Q: What chemical problem does this site pose?

A: The target, a metal-sulfur cluster assembly factor from Verrucomicrobiota, presents helices and loops that mix hydrophobic side chains with charged ones. The binder, a nanobody, has to cover the oily parts without stranding polar groups away from water. Every structure and binding effect here is a computed estimate that experiments would have to confirm.

Q: These are the sequences, each numbered sequentially rather than by an antibody scheme.

Target: MIREEALWEALRRVVDPELGCNIVDLGLVYELECREDRVRVHMTTTNPGCPLEGVLVAGAQQALLSVPGVTEAEVIVVHDPPWHPGLVRPEGWSDLHARD

Starting binder: QVQLQESGGGLVQAGGSLRLSCAASEHNDNIQELGWFRQAPGKEREFVAAIERESGSTYYADSVKGRFTISRDNAKRTQYLQMSSLKPEDTAVYYCAALEYTVTGGRPRLTAYWGQGTQVTVSS

The two are predicted to dock like this:
Amino acid sequence: MIREEALWEALRRVVDPELGCNIVDLGLVYELECREDRVRVHMTTTNPGCPLEGVLVAGAQQALLSVPGVTEAEVIVVHDPPWHPGLVRPEGWSDLHARD
Amino acid sequence: QVQLQESGGGLVQAGGSLRLSCAASEHNDNIQELGWFRQAPGKEREFVAAIERESGSTYYADSVKGRFTISRDNAKRTQYLQMSSLKPEDTAVYYCAALEYTVTGGRPRLTAYWGQGTQVTVSS
């Protein structure tokens, strides 16, 4: 049986390379569903049309597939509701870099 | 450059109360969230409370819910943490923090500003 907590832990390993914070703590993961061996994630990006979208989607998919028992992982990008900085989880503040 | 300064820490008996204050050195319209974190010796810094600057929506760690209250006064660039029913487990250095969000040249940036910390010691 796949533990949901293990899926969240895996997603926390996916770091936005521009922001230096993982996608969970940035508030980019809107939904996570797991049925048997199949996982579905709804996530967003900080800006629509972000050139890093493909990198983040691929990273999330590979992270989910790394969890024992997961055989299929679907990552769906959504932009409704739009992301805003208020969605950033406070746990992620320590990972952010100071502005030059 | 924003600098944050905490005040109000000290020694207090279990069951007591303290109010921490944190003042920002300058105005910054891009500050979106304000918060408090704490770090006990030998432990990692942990989240305590946060408040969204504009809406006033608040968030608390489970360990402090019902005992601590975060608030802010945007005109004074100051945030507060009211601590009540204090326990020895609350002993830590308390840090105020602010989260800035900007977009420059199409590139987003999130920056956290941190204070120097103020010691809170709760004796049994």
């Amino acid at each position: 049986m796949i533990r949901e907590e293990a899926l969240w832990e895996a997603l926390r390993r996916v770091v936005d390379p521009e922001l230096g914070c993982n996608i969970v703590d940035l508030g980019l993961v809107y939904e996570l569903e797991c049925r048997e061996d199949r996982v579905r994630v709804h996530m967003t990006t900080t800006n629509p049309g972000c050139p890093l979208e493909g990198v983040l989607v691929a990273g999330a998919q590979q992270a989910l597939l790394s969890v024992p028992g997961v055989t299929e992982a679907e990552v769906i990008v959504v932009h409704d509701p739009p992301w805003h900085p208020g969605l950033v989880r406070p746990e992620g503040w320590s990972d952010l870099h100071a502005r030059d | 450059q924003v600098q944050l300064q905490e005040s109000g820490g000290g020694l207090v008996q279990a069951g007591g109360s303290l109010r921490l204050s944190c003042a920002a050195s300058e105005h910054n319209d891009n500050i979106q969230e304000l918060g408090w974190f704490r770090q006990a010796p030998g432990k990692e810094r942990e989240f305590v409370a946060a408040i969204e600057r504009e809406s006033g929506s608040t968030y608390y760690a489970d360990s402090v819910k019902g005992r601590f209250t975060i608030s802010r006064d945007n005109a004074k660039r100051t945030q507060y943490l009211q601590m009540s029913s204090l326990k020895p487990e609350d002993t830590a250095v308390y840090y105020c923090a602010a989260l800035e969000y900007t977009v420059t040249g199409g590139r987003p940036r999130l920056t956290a500003y941190w204070g120097q910390g103020t010691q809170v010691t709760v004796s049994s």

With this design as the baseline, what does L to S at position 110 do?

A: It is expected to hurt. L110, in the binder's CDR3 loop, rests against the target's L19, V88 and L96, and with serine no reliable pose emerges. A small polar side chain probably cannot fill that hydrophobic space, so leucine stays.

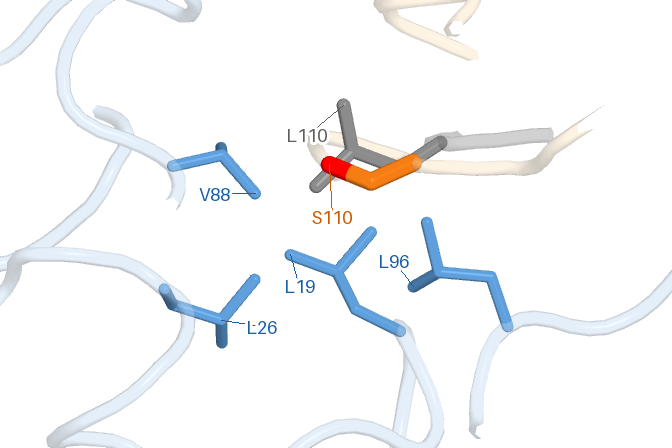
L to S at position 110, overlaid on the baseline pose near target L19, L26, V88 and L96, with the old side chain gray, the new orange and target residues blue. Here and below, any dashes link polar atoms that lie close in one sampled model; a bond that most other predictions lack is treated as absent in the text.

Q: What about Q to Y at position 32 with A to V at position 112?

A: This candidate ranks far better and becomes the baseline. In CDR1, tyrosine lies against target P85, as glutamine does. In CDR3, alanine reaches only target L96, while valine also meets W93 and forms backbone-to-backbone hydrogen bonds with H97 and R99. Fuller hydrophobic packing is a plausible cause, but neither mutation can take the credit alone.

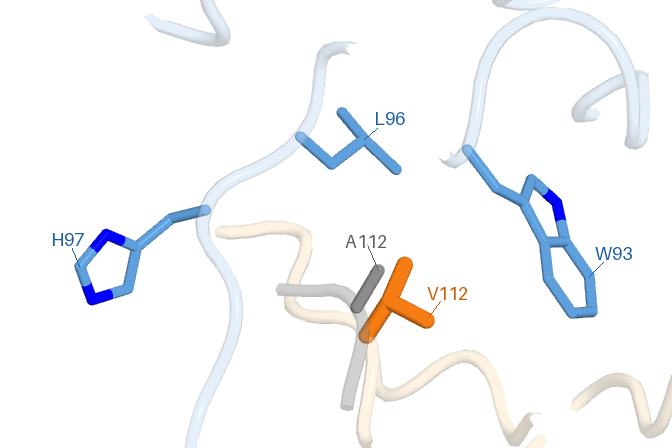
A to V at position 112, beside target W93, L96 and H97.

Q: And E to Q at position 33?

A: That is predicted to boost binding, and it joins the baseline. Both side chains lie against target G86 and W93, but this CDR1 glutamine adds hydrogen bonds to the backbone of P85, G86 and V88. Its amide can donate to carbonyl oxygens, which a charged glutamate cannot, and that likely explains the gain.

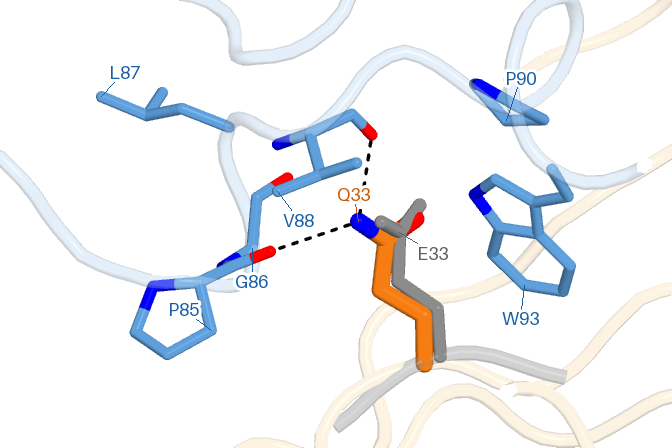
E to Q at position 33, with target P85, G86, L87, V88, P90 and W93.

Q: How does a candidate fare with A to L at position 50, R to L at position 53, G to D at position 56 and P to E at position 108?

A: It ranks higher, so all four are carried forward. In CDR2, leucine takes over alanine's contact with target P90, while positions 53 and 56 have no lasting contact before or after. In CDR3, proline's packing against target E18 and L19 gives way to a backbone hydrogen bond to E18 and a hydrogen bond to T46. These may offset having a negative charge near E18, though the mutations' separate contributions are unknown.

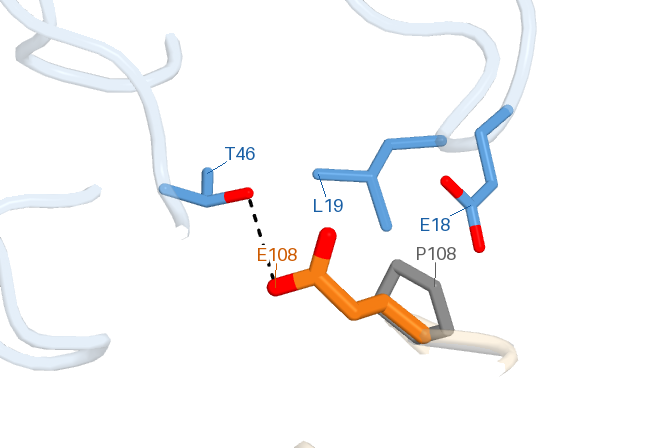
P to E at position 108, near target E18, L19 and T46.

Q: What happens with Q to I at position 33?

A: The mutation is computed to be unfavorable, and glutamine stays. Isoleucine still touches target G86 and W93 but loses the hydrogen bonds to the backbone. Like glutamate, it has no side-chain donor, which suggests that packing alone is not enough here.

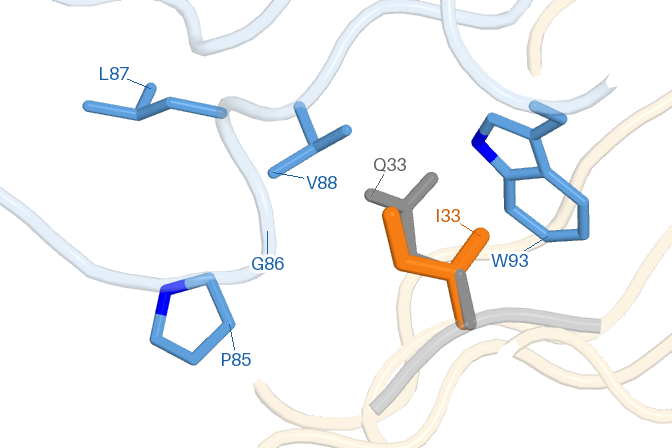
Q to I at position 33, with target P85, G86, L87, V88 and W93.

Q: And R to Y at position 109 plus Y to V at position 113?

A: The candidate ranks about level with the baseline, which stands. Binder R109 lies against target R99, a like charge, whereas tyrosine only grazes L19. Position 113, also in CDR3, goes from no stable contact to brushing R99. Binder E100 gains a salt bridge with R99, and binder T111 meets H97. The contacts do not explain why this better charge pairing brings no predicted gain.

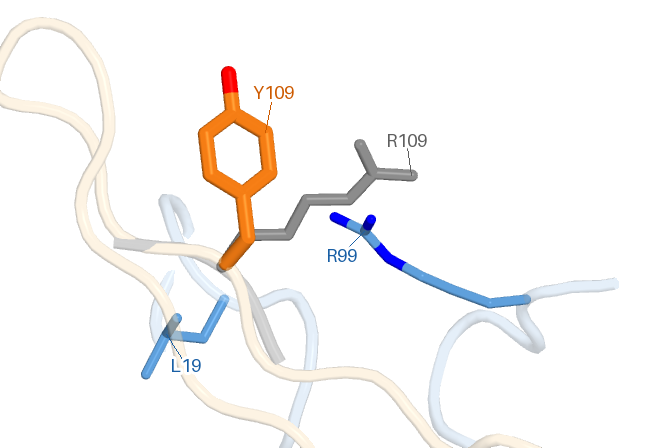
R to Y at position 109, with target L19 and R99.

Q: What does Y to D at position 113 do?

A: It leaves the ranking essentially unchanged and is not adopted. Neither residue holds a contact with the target, which may explain the tolerance. A salt bridge appears between binder R109 and target D100, without evident benefit.

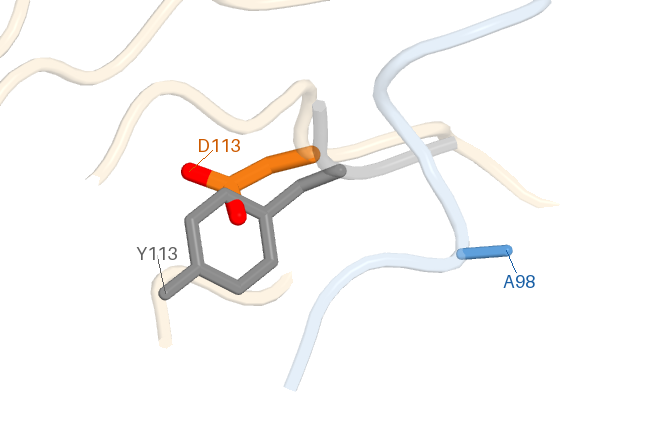
Y to D at position 113, near target A98.

Q: How about L to W at position 99?

A: That ranks far worse. The CDR3 leucine sits against target V88 and W93. With tryptophan the binder adopts another pose, in which the new residue meets target G54 and A58 and hydrogen-bonds to the G54 backbone. The ring is probably too bulky for the original space, and leucine is retained.

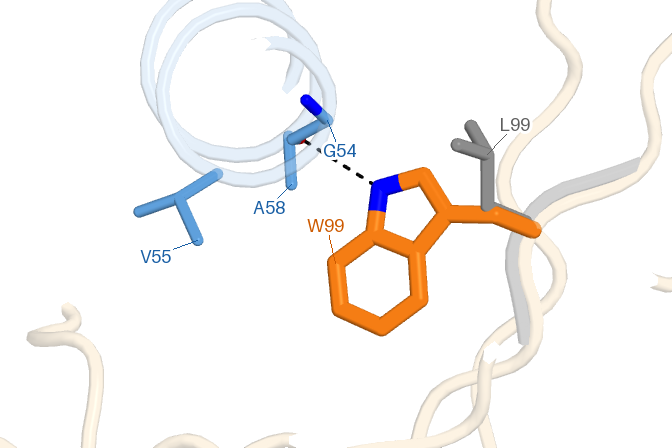
L to W at position 99, with the old binder overlaid on the new pose near target G54, V55 and A58.

Q: And G to D at position 35?

A: It is expected to hurt greatly, so the baseline holds. This CDR1 glycine just brushes target W93, while aspartate, in an altered pose, skims H84 and P85. There may be little room for a side chain beside W93, least of all a charged one.

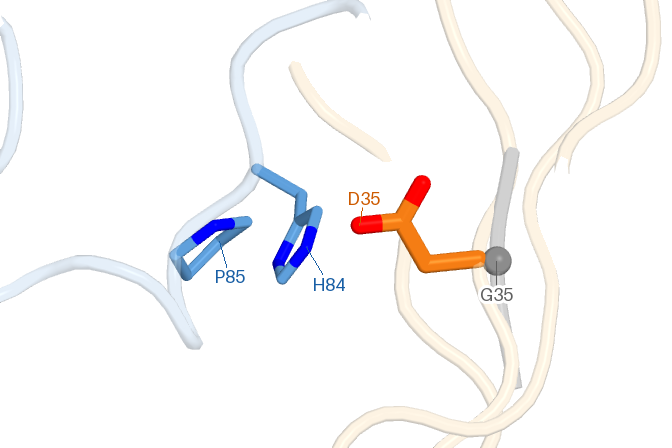
G to D at position 35, with the old binder overlaid on the new pose near target H84 and P85.

Q: What comes of L to A at position 50, D to G at position 56, E to P at position 108 and T to Y at position 111?

A: The set ranks much lower and is dropped. The pose changes: position 50 trades target P90 for a faint touch on H84, and position 108 trades its hydrogen bonds for packing against W8. Position 56 stays out of contact, and position 111 loses its light touch on target A98 and R99. Three mutations restore starting residues, which casts suspicion on the CDR3 tyrosine without isolating it.

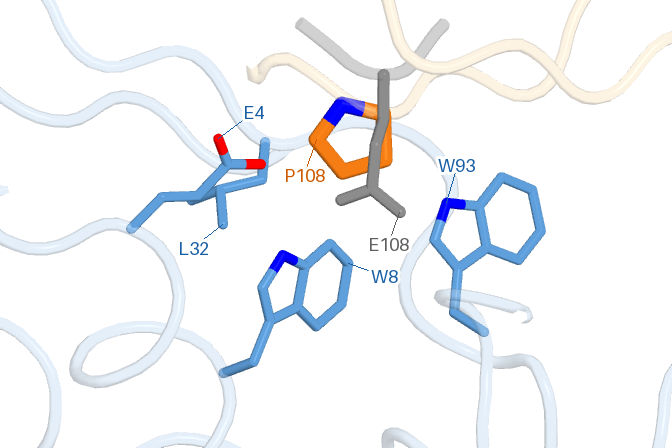
E to P at position 108, with the old binder overlaid on the new pose near target E4, W8, L32 and W93.

Q: What about Q to E at position 33 with L to S at position 99?

A: Together they are predicted to diminish binding sharply, and neither is kept. No dependable pose remains. Glutamate removes the donor facing the target backbone, and serine removes the bulk against V88 and W93, so both plausibly contribute.

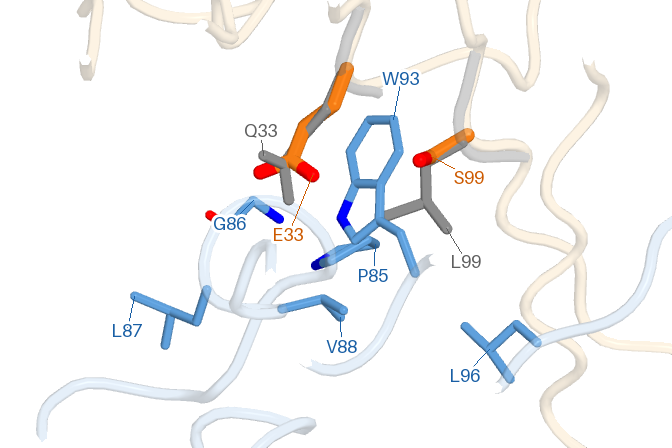
Q to E at position 33 and L to S at position 99, overlaid on the baseline pose near target P85, G86, L87, V88, W93 and L96.

Q: And E to S at position 52 with Y to I at position 101?

A: This pair ranks far lower and is set aside. In the baseline, E52 in CDR2 touches target G86, and Y101 in CDR3 lies against W83 and P85. The candidate has no trustworthy pose. Losing the flat aromatic ring may matter, but the serine could share the blame.

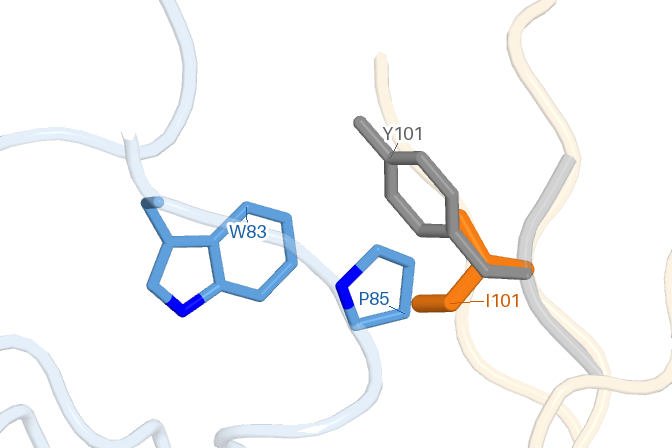
Y to I at position 101, overlaid on the baseline pose near target W83 and P85.

Q: How do G to W at position 35 and V to I at position 112 fare?

A: They are computed to be strongly unfavorable, leaving the baseline as it is. Tryptophan reaches target P90 and W93, and new contacts form with target V88, R89 and E91. However, binder Q33, A97 and L99 all lose W93, and isoleucine keeps W93 but loses L96. The added bulk seems to displace existing packing.

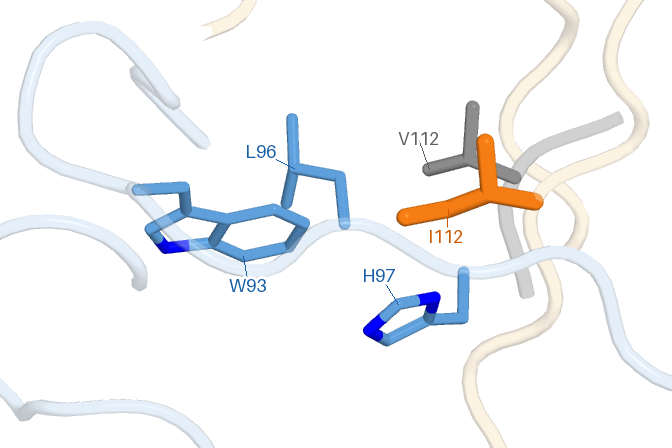
V to I at position 112, beside target W93, L96 and H97.

Q: What about Y to S at position 32 with L to V at position 99?

A: The candidate ranks far worse and is discarded. It finds no convincing pose. Both side chains shrink, presumably leaving gaps where tyrosine covers target P85 and leucine reaches V88 and W93, though their effects cannot be separated.

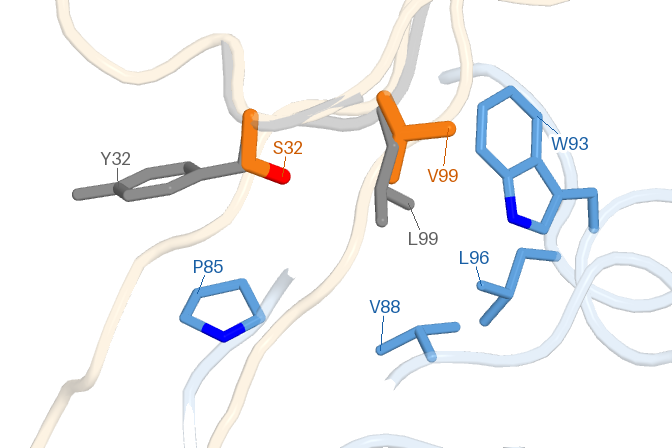
L to V at position 99 and Y to S at position 32, overlaid on the baseline pose near target P85, V88, W93 and L96.

Q: And L to F at position 34 with V to L at position 112?

A: These are expected to hurt substantially, so neither is carried forward. Position 34 in CDR1 only skims target W93 either way, and leucine keeps valine's contacts with W93 and L96. The binder's framework W114 does lose W93. Crowding is possible, but the contacts explain little of so large a drop.

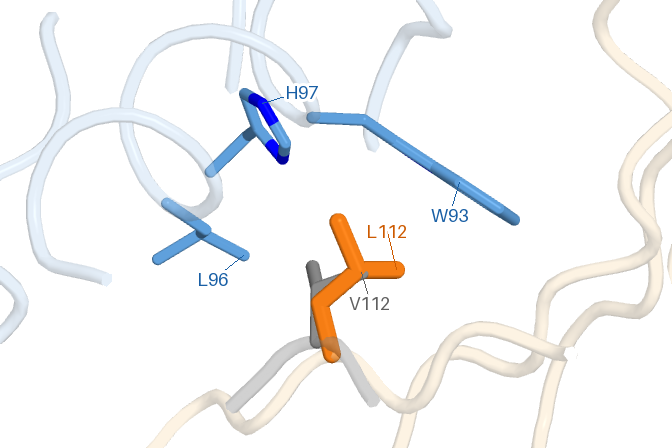
V to L at position 112, beside target W93, L96 and H97.

Q: What does Y to N at position 101 do?

A: It is predicted to diminish binding severely, and tyrosine stays. The baseline's ring covers target W83 and P85, while asparagine yields no reliable pose. This single mutation suggests that the patch needs a broad surface that a small amide cannot supply.

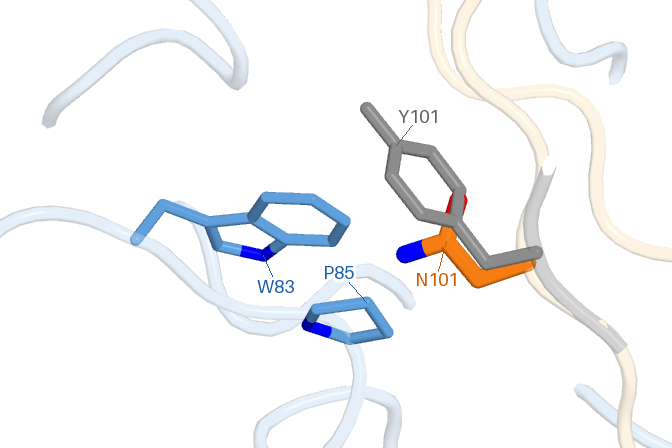
Y to N at position 101, overlaid on the baseline pose near target W83 and P85.

Q: What about L to F at position 34, E to D at position 52, Y to L at position 101 and Y to V at position 113?

A: The combination ranks much worse and is not kept. L101 retains target P85 but loses W83, D52 now only grazes G86, and F34 still just brushes W93. Binder Q33 loses its hydrogen bond to P85, L110 loses V88, and W114 loses W93. Meanwhile V113 packs against target R99, binder E100 forms a salt bridge with it, and L50 reaches W93. These gains apparently fall short, with no single mutation clearly responsible.

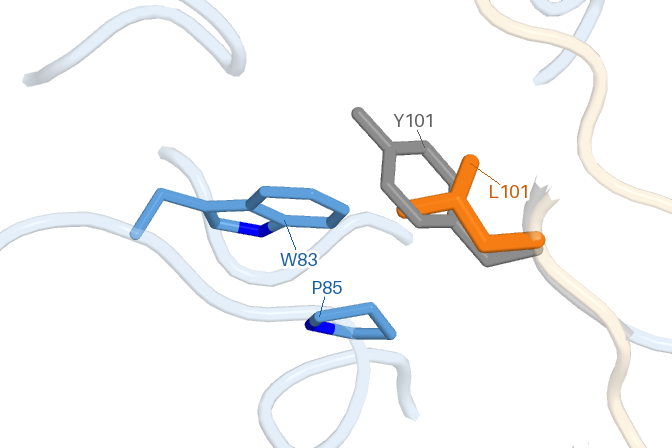
Y to L at position 101, beside target W83 and P85.

Q: Which design comes out best overall?

A: The baseline carrying Y32, Q33, L50, L53, D56, E108 and V112. It ranks far better than the start, and its interface is predicted with confidence.

Final binder: QVQLQESGGGLVQAGGSLRLSCAASEHNDNIYQLGWFRQAPGKEREFVALIELESDSTYYADSVKGRFTISRDNAKRTQYLQMSSLKPEDTAVYYCAALEYTVTGGRERLTVYWGQGTQVTVSS

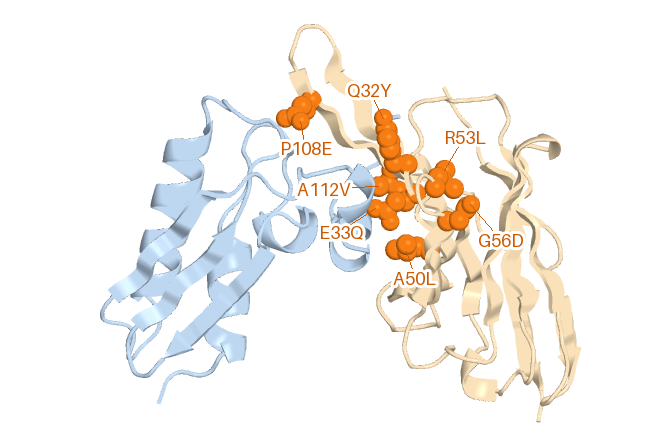
The whole final complex, with the target pale blue, the binder pale orange and side chains differing from the start as orange spheres.

Q: What does this target want from a binder?

A: The predictions favor closely fitted hydrophobic packing around target W93, supplied by binder F37, A97, L99, V112 and W114. They favor leucine at 110 against target L19, V88 and L96, tyrosine at 101 across W83 and P85, and glutamine at 33 to hydrogen-bond with the target backbone. Binder Y32 covers P85, while F47 and L50 cover P90, although Y32, L50, E108 and V112 have support only in combination with other mutations.

The predictions argue against small polar residues at binder positions 101 and 110, tryptophan at 99, and replacing G35. Anything larger than valine at 112 is suspect, though that evidence comes from paired mutations. Positions 109 and 113 appear tolerant, and extra salt bridges to the target's R99 or D100 bring no predicted advantage.